# Designing an antibody Fv against a plasmid stabilisation system protein

Our target was a plasmid stabilisation system protein from Avibacterium: MPAKKLEVTLPAIRQLDEILSSVSDYTGSLKSSEKLNSELQKVFQRIAFLPKIGKKRDDETRELFCRHYRIVYREYDDRVEIITVIHSRRKYPLLSS

We started from this Fv, numbered sequentially along each chain: VH: QVQLQESGPGLVKPSETLSLTCTVSGSSINFGHWHWVRQPPGKGLEGLGVIFFFGLTSYNSALMSRVTISKDNSKSQVSLKMSSLTAADTAVYYCARLSFSLGTMVWGQGTTVTVSS VL: DIQMTQSPSSLSASLGDRVTISCSASQGVSNYLNWYQQKPDGTVKLLIYYTSKLHSGVPSRFSGSGSGTDYTLTISSLQPEDIATYYCQQLYLGYATFGGGTKLEIK

Folding the sequences together gives this model.
Amino acid sequence: MPAKKLEVTLPAIRQLDEILSSVSDYTGSLKSSEKLNSELQKVFQRIAFLPKIGKKRDDETRELFCRHYRIVYREYDDRVEIITVIHSRRKYPLLSS
Amino acid sequence: QVQLQESGPGLVKPSETLSLTCTVSGSSINFGHWHWVRQPPGKGLEGLGVIFFFGLTSYNSALMSRVTISKDNSKSQVSLKMSSLTAADTAVYYCARLSFSLGTMVWGQGTTVTVSS
Amino acid sequence: DIQMTQSPSSLSASLGDRVTISCSASQGVSNYLNWYQQKPDGTVKLLIYYTSKLHSGVPSRFSGSGSGTDYTLTISSLQPEDIATYYCQQLYLGYATFGGGTKLEIK
């Protein structure tokens, strides 16, 4: 089966930027941030090949983890959308107030 | 001052491959997200694709077999390659940087590409 | 790919008229919807971002509204310099996609 098209929402892009910048700042090294990015990209590709690999949620989304980061995504007929990437200690859905 | 400058050939023959470069001056592109957009004469704006700083790309599905976007962080350059050109690919081509906080884009000046024998 | 359907494709109105342009997305874009103005000389400028926020220097006669899949640009009182083609654009998902444009002319 071919992989589905992988798309990332603008909110998820912002969250990835925050995570990768935070790792770089904490360790003082771009190497750690690049390694995490590589692992996240591998997980995203697994989702594109095997969209049902994640645990099903109540809202038609699925989730799985890369290290301590929760990745929430939704499968469509033609694609998968990465909706949220947050530290696993944060609640999801995110509070908006 | 941060500037975006597109460069490439003005005239290209049918069936050939277009290569455009967007040079970012005044800052590094390590954390940028870069779009390519075109406008054929007398027609609307058409997005071609994006490359995110973390390496992921998303392409216009109608063009994805012919389009590749890449970046070279050491040269502060983002590139567009488009193969199998036809007259329909004649357009002004723009690069643009995503402005994160607002969900907007900052555009380059554009470069005209004509596909003709 | 998110398809953006813009209507009308062209519009002719009198000075001082209230003008409304519609943009519909093939899926929700969570208010990440922008409006651009392209003058006859080809210059493209941002008018509205995030559905309703005026870009710096844009006259207050321009406004935007909408949610989900349906968005609107309004010009409260048409001026001569508003002769242009207007485009909506989503930036919620993937690469930028645009509406087909609305060419606005003065009667």
């Amino acid at each position: 089966m071919p992989a589905k098209k992988l798309e990332v929402t603008l909110p998820a892009i912002r969250q990835l930027d925050e995570i990768l910048s935070s790792v770089s700042d904490y360790t003082g090294s771009l190497k750690s941030s690049e390694k995490l990015n590589s692992e996240l990209q591998k997980v995203f590709q697994r989702i594109a090949f095997l969209p049902k690999i994640g645990k099903k949620r109540d809202d038609e989304t699925r989730e799985l983890f890369c290290r301590h980061y929760r990745i929430v995504y939704r499968e469509y007929d033609d694609r998968v959308e990465i909706i949220t990437v947050i530290h696993s200690r944060r609640k999801y859905p995110l509070l908006s107030s | 001052q941060v500037q975006l400058q597109e460069s490439g050939p003005g005239l290209v023959k049918p069936s050939e491959t277009l290569s455009l470069t967007c040079t970012v001056s005044g800052s590094s592109i390590n954390f940028g997200h870069w779009h390519w957009v075109r406008q054929p004469p007398g027609k609307g704006l058409e997005g071609l694709g994006v490359i995110f700083f973390f390496g992921l790309t998303s392409y216009n599905s109608a063009l994805m077999s012919r389009v590749t976007i890449s970046k070279d962080n050491s040269k502060s350059q983002v590139s567009l390659k488009m193969s199998s050109l036809t007259a329909a690919d004649t357009a002004v081509y723009y690069c643009a940087r995503l402005s994160f906080s607002l969900g907007t884009m900052v555009w380059g000046q554009g470069t005209t590409v004509t596909v003709s024998s | 790919d998110i398809q953006m359907t813009q209507s009308p494709s062209s519009l002719s109105a009198s000075l001082g008229d209230r003008v409304t342009i519609s943009c519909s997305a093939s899926q929700g874009v969570s208010n990440y919807l922008n409006w651009y103005q392209q003058k006859p000389d080809g210059t493209v400028k941002l008018l509205i971002y995030y559905t309703s926020k005026l870009h710096s220097g844009v006259p207050s006669r321009f406004s935007g509204s909408g949610s989900g899949t349906d968005y609107t640009l309004t010009i409260s009182s048409l001026q001569p310099e508003d002769i242009a083609t207007y485009y909506c654009q989503q930036l919620y998902l993937g690469y930028a996609t645009f509406g087909g444009g609305t060419k606005l002319e003065i009667k």

Every structure and outcome here was computed rather than measured, so what follows concerns binding as a model predicted it.

## The light chain loop and the target's strands

We began in CDR-L3 with light L93R, which was disfavored by the calculation. The leucine had rested against target E7, T9 and E81. Arginine formed salt bridges with the glutamates, but it left T9 and brought its charge close to target R79. That repulsion, or the lost packing, may have outweighed the new attraction. The starting design remained our template, the running best on which each candidate was built.

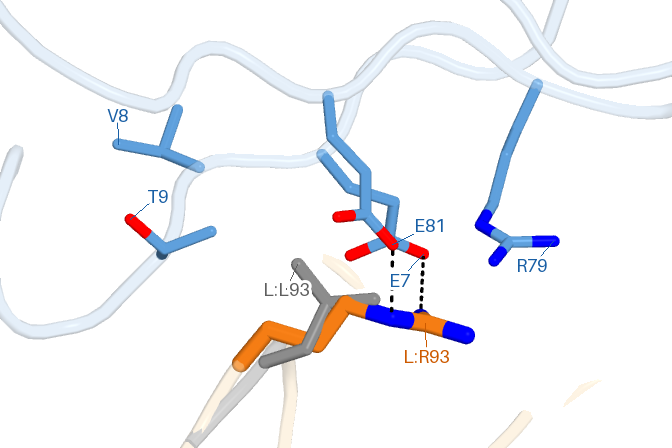
Light L93R is shown near target E7, R79 and E81, with the old side chain gray, the new one orange and the target's residues blue. Here and below, any dashes link polar atoms that lie close in one sampled model; the description keeps to bonds found in a majority of the models.

Heavy Y59D, in CDR-H2, was predicted to be neutral. Tyrosine and aspartate made the same backbone hydrogen bond to target K5, which probably explains why the side chain mattered so little. We kept the tyrosine.

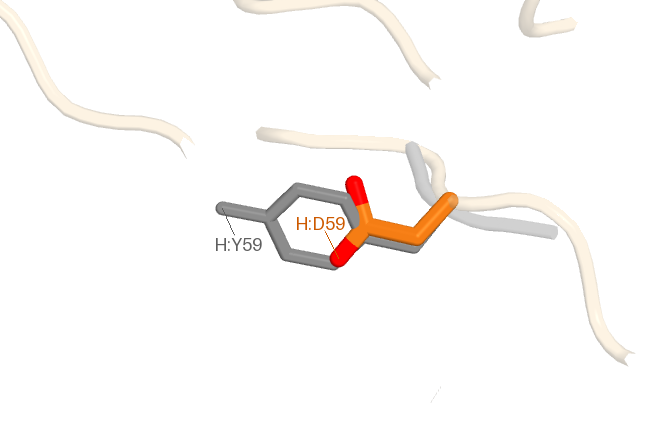
Heavy Y59D is shown with no target residue close enough to draw.

Back in CDR-L3, light G94L came out behind in the prediction. Glycine had only grazed target E7 and V8. Leucine made a backbone-to-backbone hydrogen bond with V8 and packed against target L10 and I13, while heavy F54 gained a backbone hydrogen bond to target Q41. Those gains did not explain the result; perhaps the loop needed glycine's flexibility.

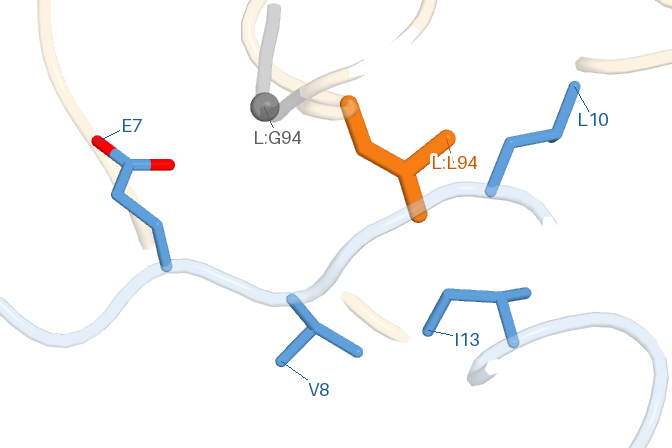
Light G94L is shown with target E7, V8, L10 and I13.

## CDR-H3 and the target's helical face

The calculation also disfavored heavy L98V, in CDR-H3. Leucine had reached target L10, whereas valine held no lasting contact, and heavy F100 lost its packing against target R14. Valine was probably too short to cover this hydrophobic spot.

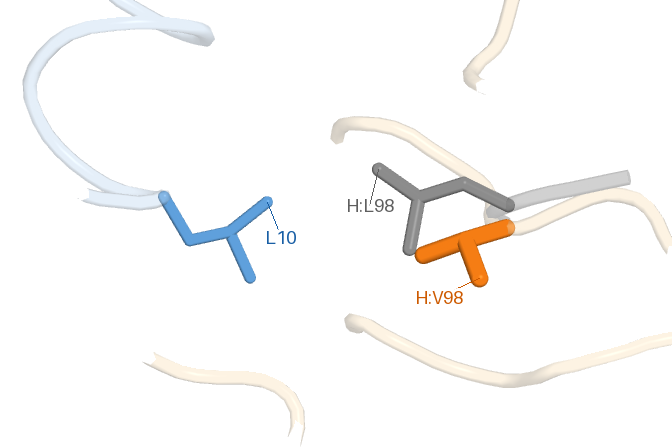
Heavy L98V is shown beside target L10.

The next candidate paired heavy F31D in CDR-H1 with heavy F100H in CDR-H3, and it was predicted to be beneficial. Heavy position 31 had no stable contact before or after. The histidine preserved the phenylalanine's packing against target I13, R14 and D17 and its backbone hydrogen bond to R14, and added a hydrogen bond to D17. A polar ring plausibly suited this partly charged helix, although neither edit was tested alone. Both entered the template.

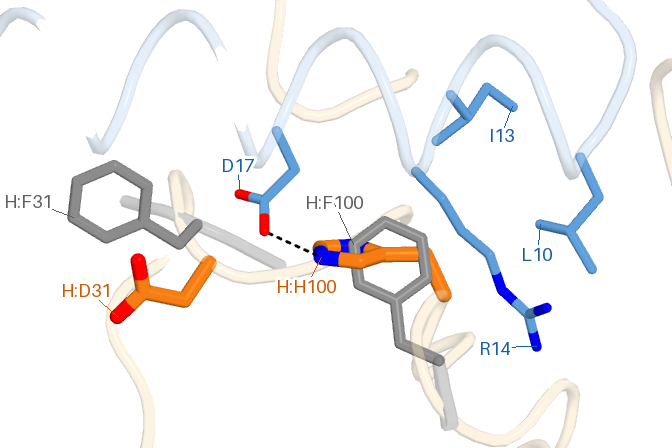
Heavy F100H and F31D are shown with target L10, I13, R14 and D17.

Heavy L102F in CDR-H3, together with light L91V in CDR-L3, came out far behind in the prediction. The leucines had brushed target R14 and L10, respectively. Now the antibody adopted a different pose, with the phenylalanine against target S21, S24 and D25, a backbone hydrogen bond to S21, and no persistent contact for the valine. Either edit could have caused the move.

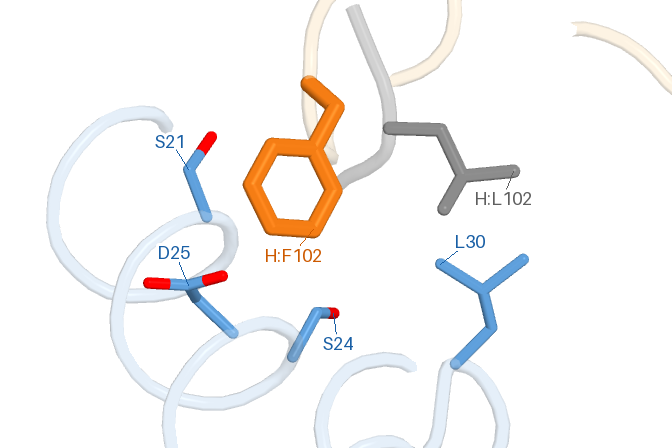
Heavy L102F is shown near target S21, S24 and D25, with the old binder laid onto the new pose.

Combining heavy L102W with light Y92S, in CDR-L3, was predicted to be strongly deleterious. Tryptophan found no stable partner. Serine retained the backbone-to-backbone hydrogen bond with target L10 but gave up the tyrosine's packing against target T9 and P11. Target R14 also lost its backbone hydrogen bonds from heavy H100 and S101 and its contact with light Y32. The missing tyrosine ring was a plausible cause, but the edits were not separated.

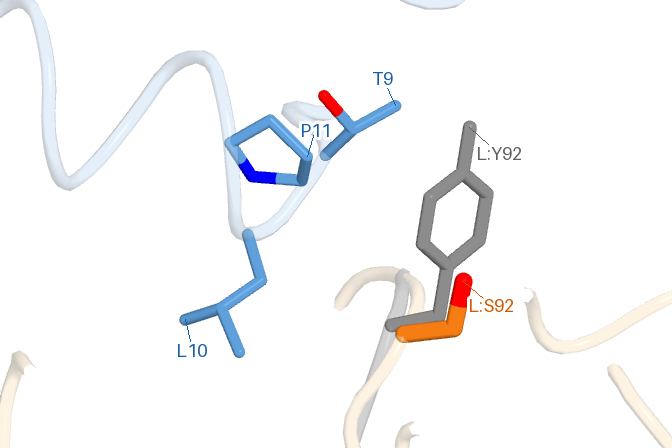
Light Y92S is shown with target T9, L10 and P11.

## Around target E7 and R14

Light L93R came up again on the updated template, and again the calculation disfavored it. As before, arginine traded contact with target T9 for salt bridges to E7 and E81, close to the positive R79. This time light Y32 also slipped away from target R14.

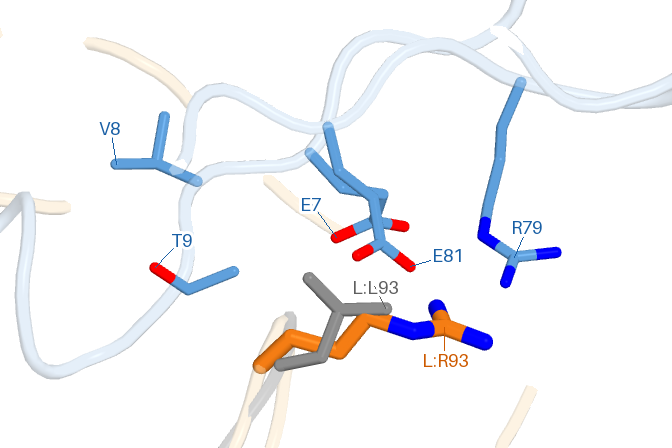
Light L93R is shown with target E7, T9, R79 and E81.

A candidate carrying heavy F54W in CDR-H2 and light G94D fell behind in the prediction. Tryptophan kept most of the phenylalanine's contacts, though its packing shifted from target V8 to N37. Aspartate hydrogen-bonded to the backbone of V8, but placed a negative charge beside target E7, which lost its hydrogen bond with heavy S58. Crowding that glutamate with another acid may have been costly, though the tryptophan could have contributed.

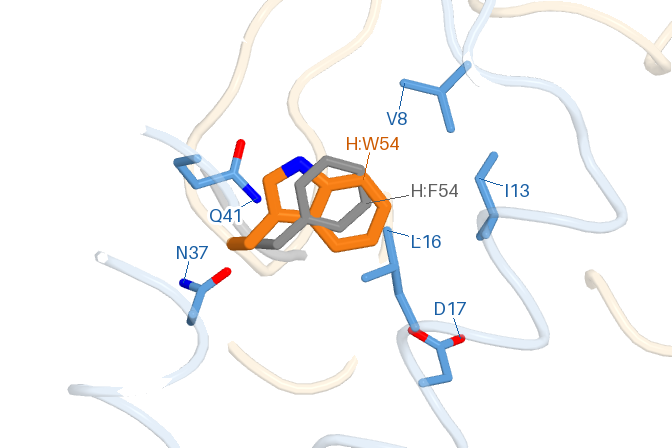
Heavy F54W is shown among target V8, I13, L16, N37 and Q41.

Heavy L102Q left the prediction essentially unchanged. Glutamine skimmed target R14 just as leucine had, suggesting that neither contributed much there. Light Y32 lost its packing against target P11 at no evident cost, and the template stayed as it was.

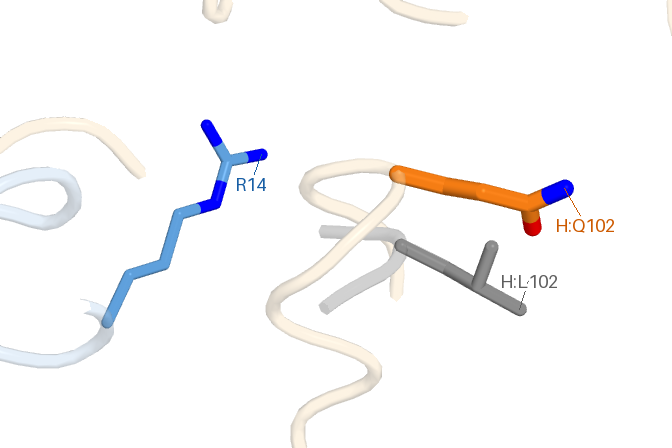
Heavy L102Q is shown beside target R14.

In CDR-H2, heavy S58A was predicted to be deleterious. Removing the hydroxyl removed the hydrogen bond to target E7, and alanine offered nothing in its place. Heavy H100 also lost its hydrogen bond to target D17, so this small serine may have helped to position more than its own loop.

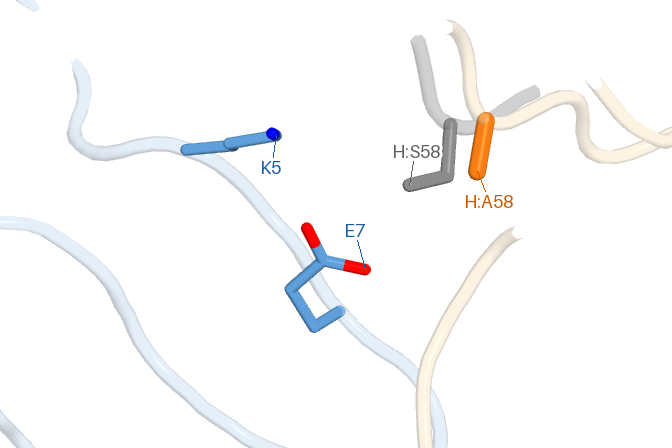
Heavy S58A is shown with target K5 and E7.

Light L93Y came out about level with the template in the prediction. Tyrosine preserved the leucine's packing against target E7, T9 and E81 and added packing and a hydrogen bond with R79. The site apparently tolerated a large uncharged side chain, which pointed away from bulk as arginine's problem. We kept the leucine.

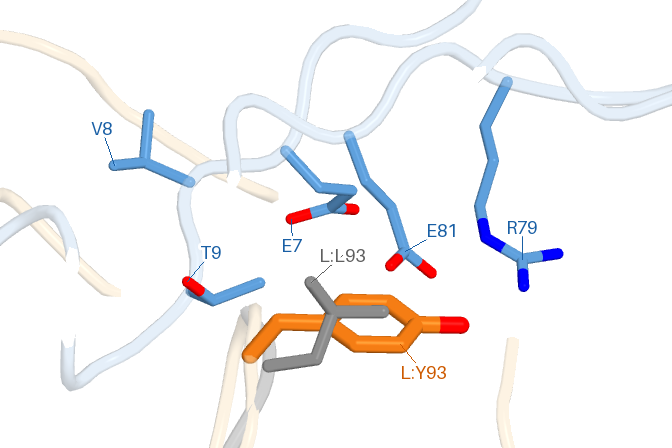
Light L93Y is shown with target E7, T9, R79 and E81.

## CDR-H2 and CDR-L3

Heavy F54L with heavy S58H was strongly disfavored by the calculation. In the template, the phenylalanine had lain against target V8, I13, L16 and Q41, and the serine had bonded to target E7. The candidate could not be placed reliably on the target, so we had no new contacts to explain the outcome.

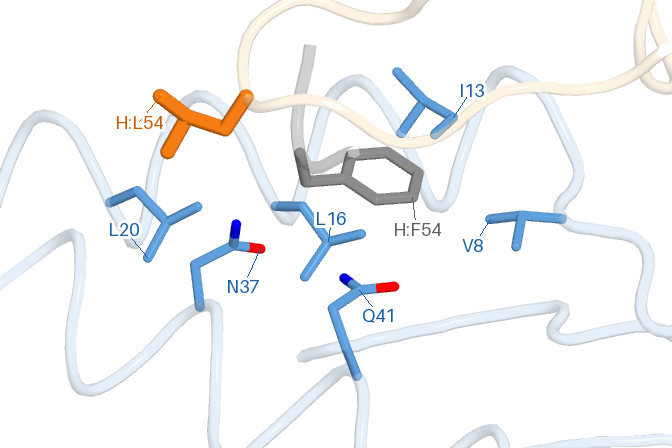
Heavy F54L is shown with target V8, I13, L16, N37 and Q41.

Heavy F54L with light L93K also landed far behind in the prediction. The new leucine touched target L16 and N37 and made a backbone hydrogen bond to Q41, but no longer reached V8 or I13. Lysine behaved much like arginine, bridging to target E7 and E81, leaving T9 and approaching R79. Heavy S58 lost its bond to E7 as well. This fitted the idea that positive charge was unwelcome there, without isolating it.

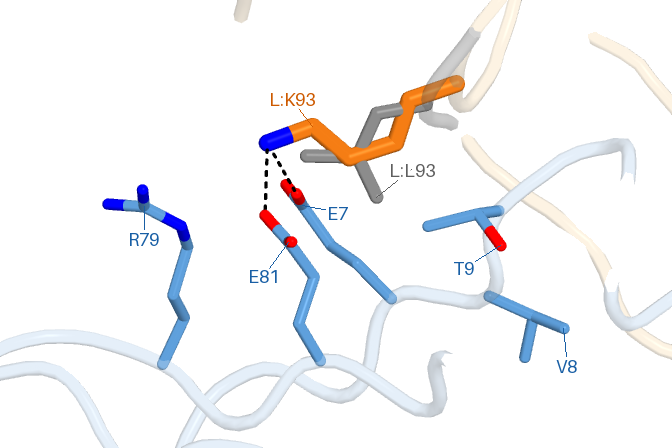
Light L93K is shown with target E7, T9, R79 and E81.

Light L91I, in CDR-L3, was favored by the calculation. Like leucine, isoleucine made only glancing contact with target L10. The differences lay elsewhere: heavy H100 now packed against L10, while heavy F54 let go of target V8. The branched side chain may have adjusted how the neighboring loops sat together, since its own contacts offered no explanation. This edit joined the template.

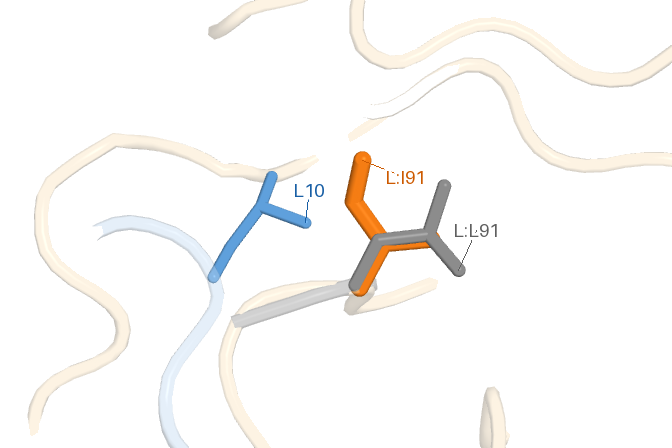
Light L91I is shown beside target L10.

Heavy F54L with heavy L102K came out ahead in the prediction. At heavy position 54, leucine gave up packing against target I13 and L16, kept the backbone hydrogen bond to N37, and added packing and a backbone hydrogen bond with Q41. Heavy position 102 had no lasting contact as either leucine or lysine. Meanwhile heavy L56 moved from target L6 to Q41 and F44, light G94 paired its backbone with that of target V8, and heavy H100 left target I13.

The gain may have come from this wider resettling. Heavy F54L had now appeared with different partners and on different templates, but never alone, so we could not assign it the credit. Both edits were carried forward.

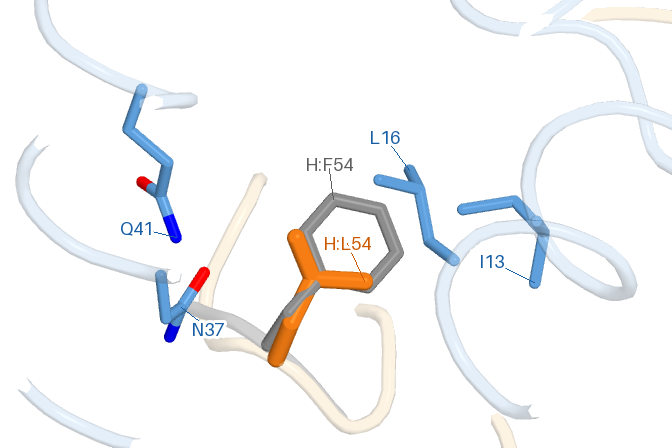
Heavy F54L is shown with target I13, L16, N37 and Q41.

The adjacent edits light Y92Q and L93D were together predicted to be severely deleterious. The original residues had covered target E7, T9, P11 and E81, and the candidate yielded no trustworthy pose. Removing an aromatic ring while putting an acid near glutamates was a plausible cause, though we had no contacts to confirm it.

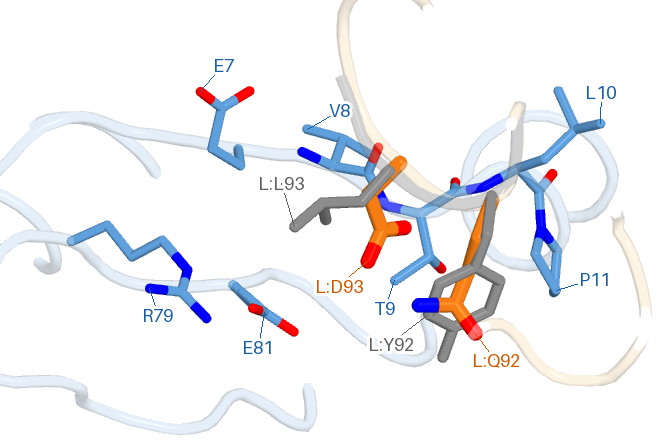
Light Y92Q and L93D are shown near target E7, T9, P11 and E81, with the candidate laid onto the template's pose.

Heavy F52I, in CDR-H2, was disfavored by the calculation. Isoleucine still touched target I13, but heavy H100 lost its packing against target L10, and light G94 lost its backbone bond with target V8. Heavy S101 gained a backbone hydrogen bond to target R14, evidently without compensating. The flat ring may have supported the surrounding loops in a way that isoleucine could not.

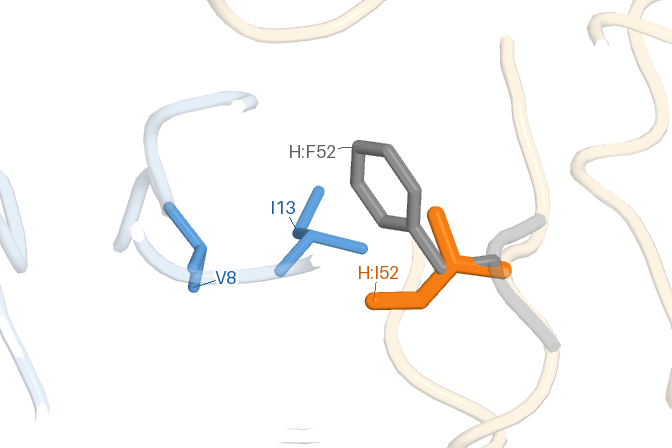
Heavy F52I is shown with target V8 and I13.

## The interface as a whole

The best design overall carried heavy F31D, F54L, F100H and L102K, together with light L91I. It came out far ahead of the start in the prediction, and its interface was modelled with confidence.

Its sequence was: VH: QVQLQESGPGLVKPSETLSLTCTVSGSSINDGHWHWVRQPPGKGLEGLGVIFFLGLTSYNSALMSRVTISKDNSKSQVSLKMSSLTAADTAVYYCARLSHSKGTMVWGQGTTVTVSS VL: DIQMTQSPSSLSASLGDRVTISCSASQGVSNYLNWYQQKPDGTVKLLIYYTSKLHSGVPSRFSGSGSGTDYTLTISSLQPEDIATYYCQQIYLGYATFGGGTKLEIK

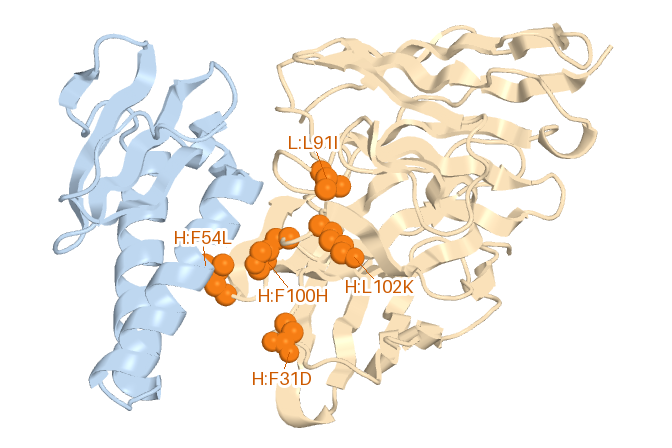
The whole final complex is shown with the target pale blue, the binder pale orange and the side chains that differ from the start as orange spheres.

So what did this target want from a binder? Along its helix from L10 to L20, the predictions favored hydrophobic cover of the appropriate shape and reach: leucine at heavy 98 and isoleucine at light 91 near target L10, and phenylalanine at heavy 52 against target I13. Heavy H33 and F53 and light Y32 also packed there, but were never varied. The favored design had a polar ring at heavy 100, bonded to target D17, and an aromatic ring at light 92 over target T9 and P11, although the evidence for both came from paired edits. The same caution applied to leucine at heavy 54, beside target Q41.

Along the target's strands, the predictions favored a small hydrogen-bonding side chain at heavy 58 for target E7, glycine at light 94, and an uncharged packing residue, leucine or tyrosine, at light 93. They disfavored every candidate with a charge at light 93, where target R79 sat beside the glutamates, and those with large aromatics at heavy 102, though these always came with another edit. New charges were carried forward only at heavy 31 and 102, away from steady contact. Above all, the predictions favored preserving the fit around target E7, T9 and L10 over collecting extra salt bridges.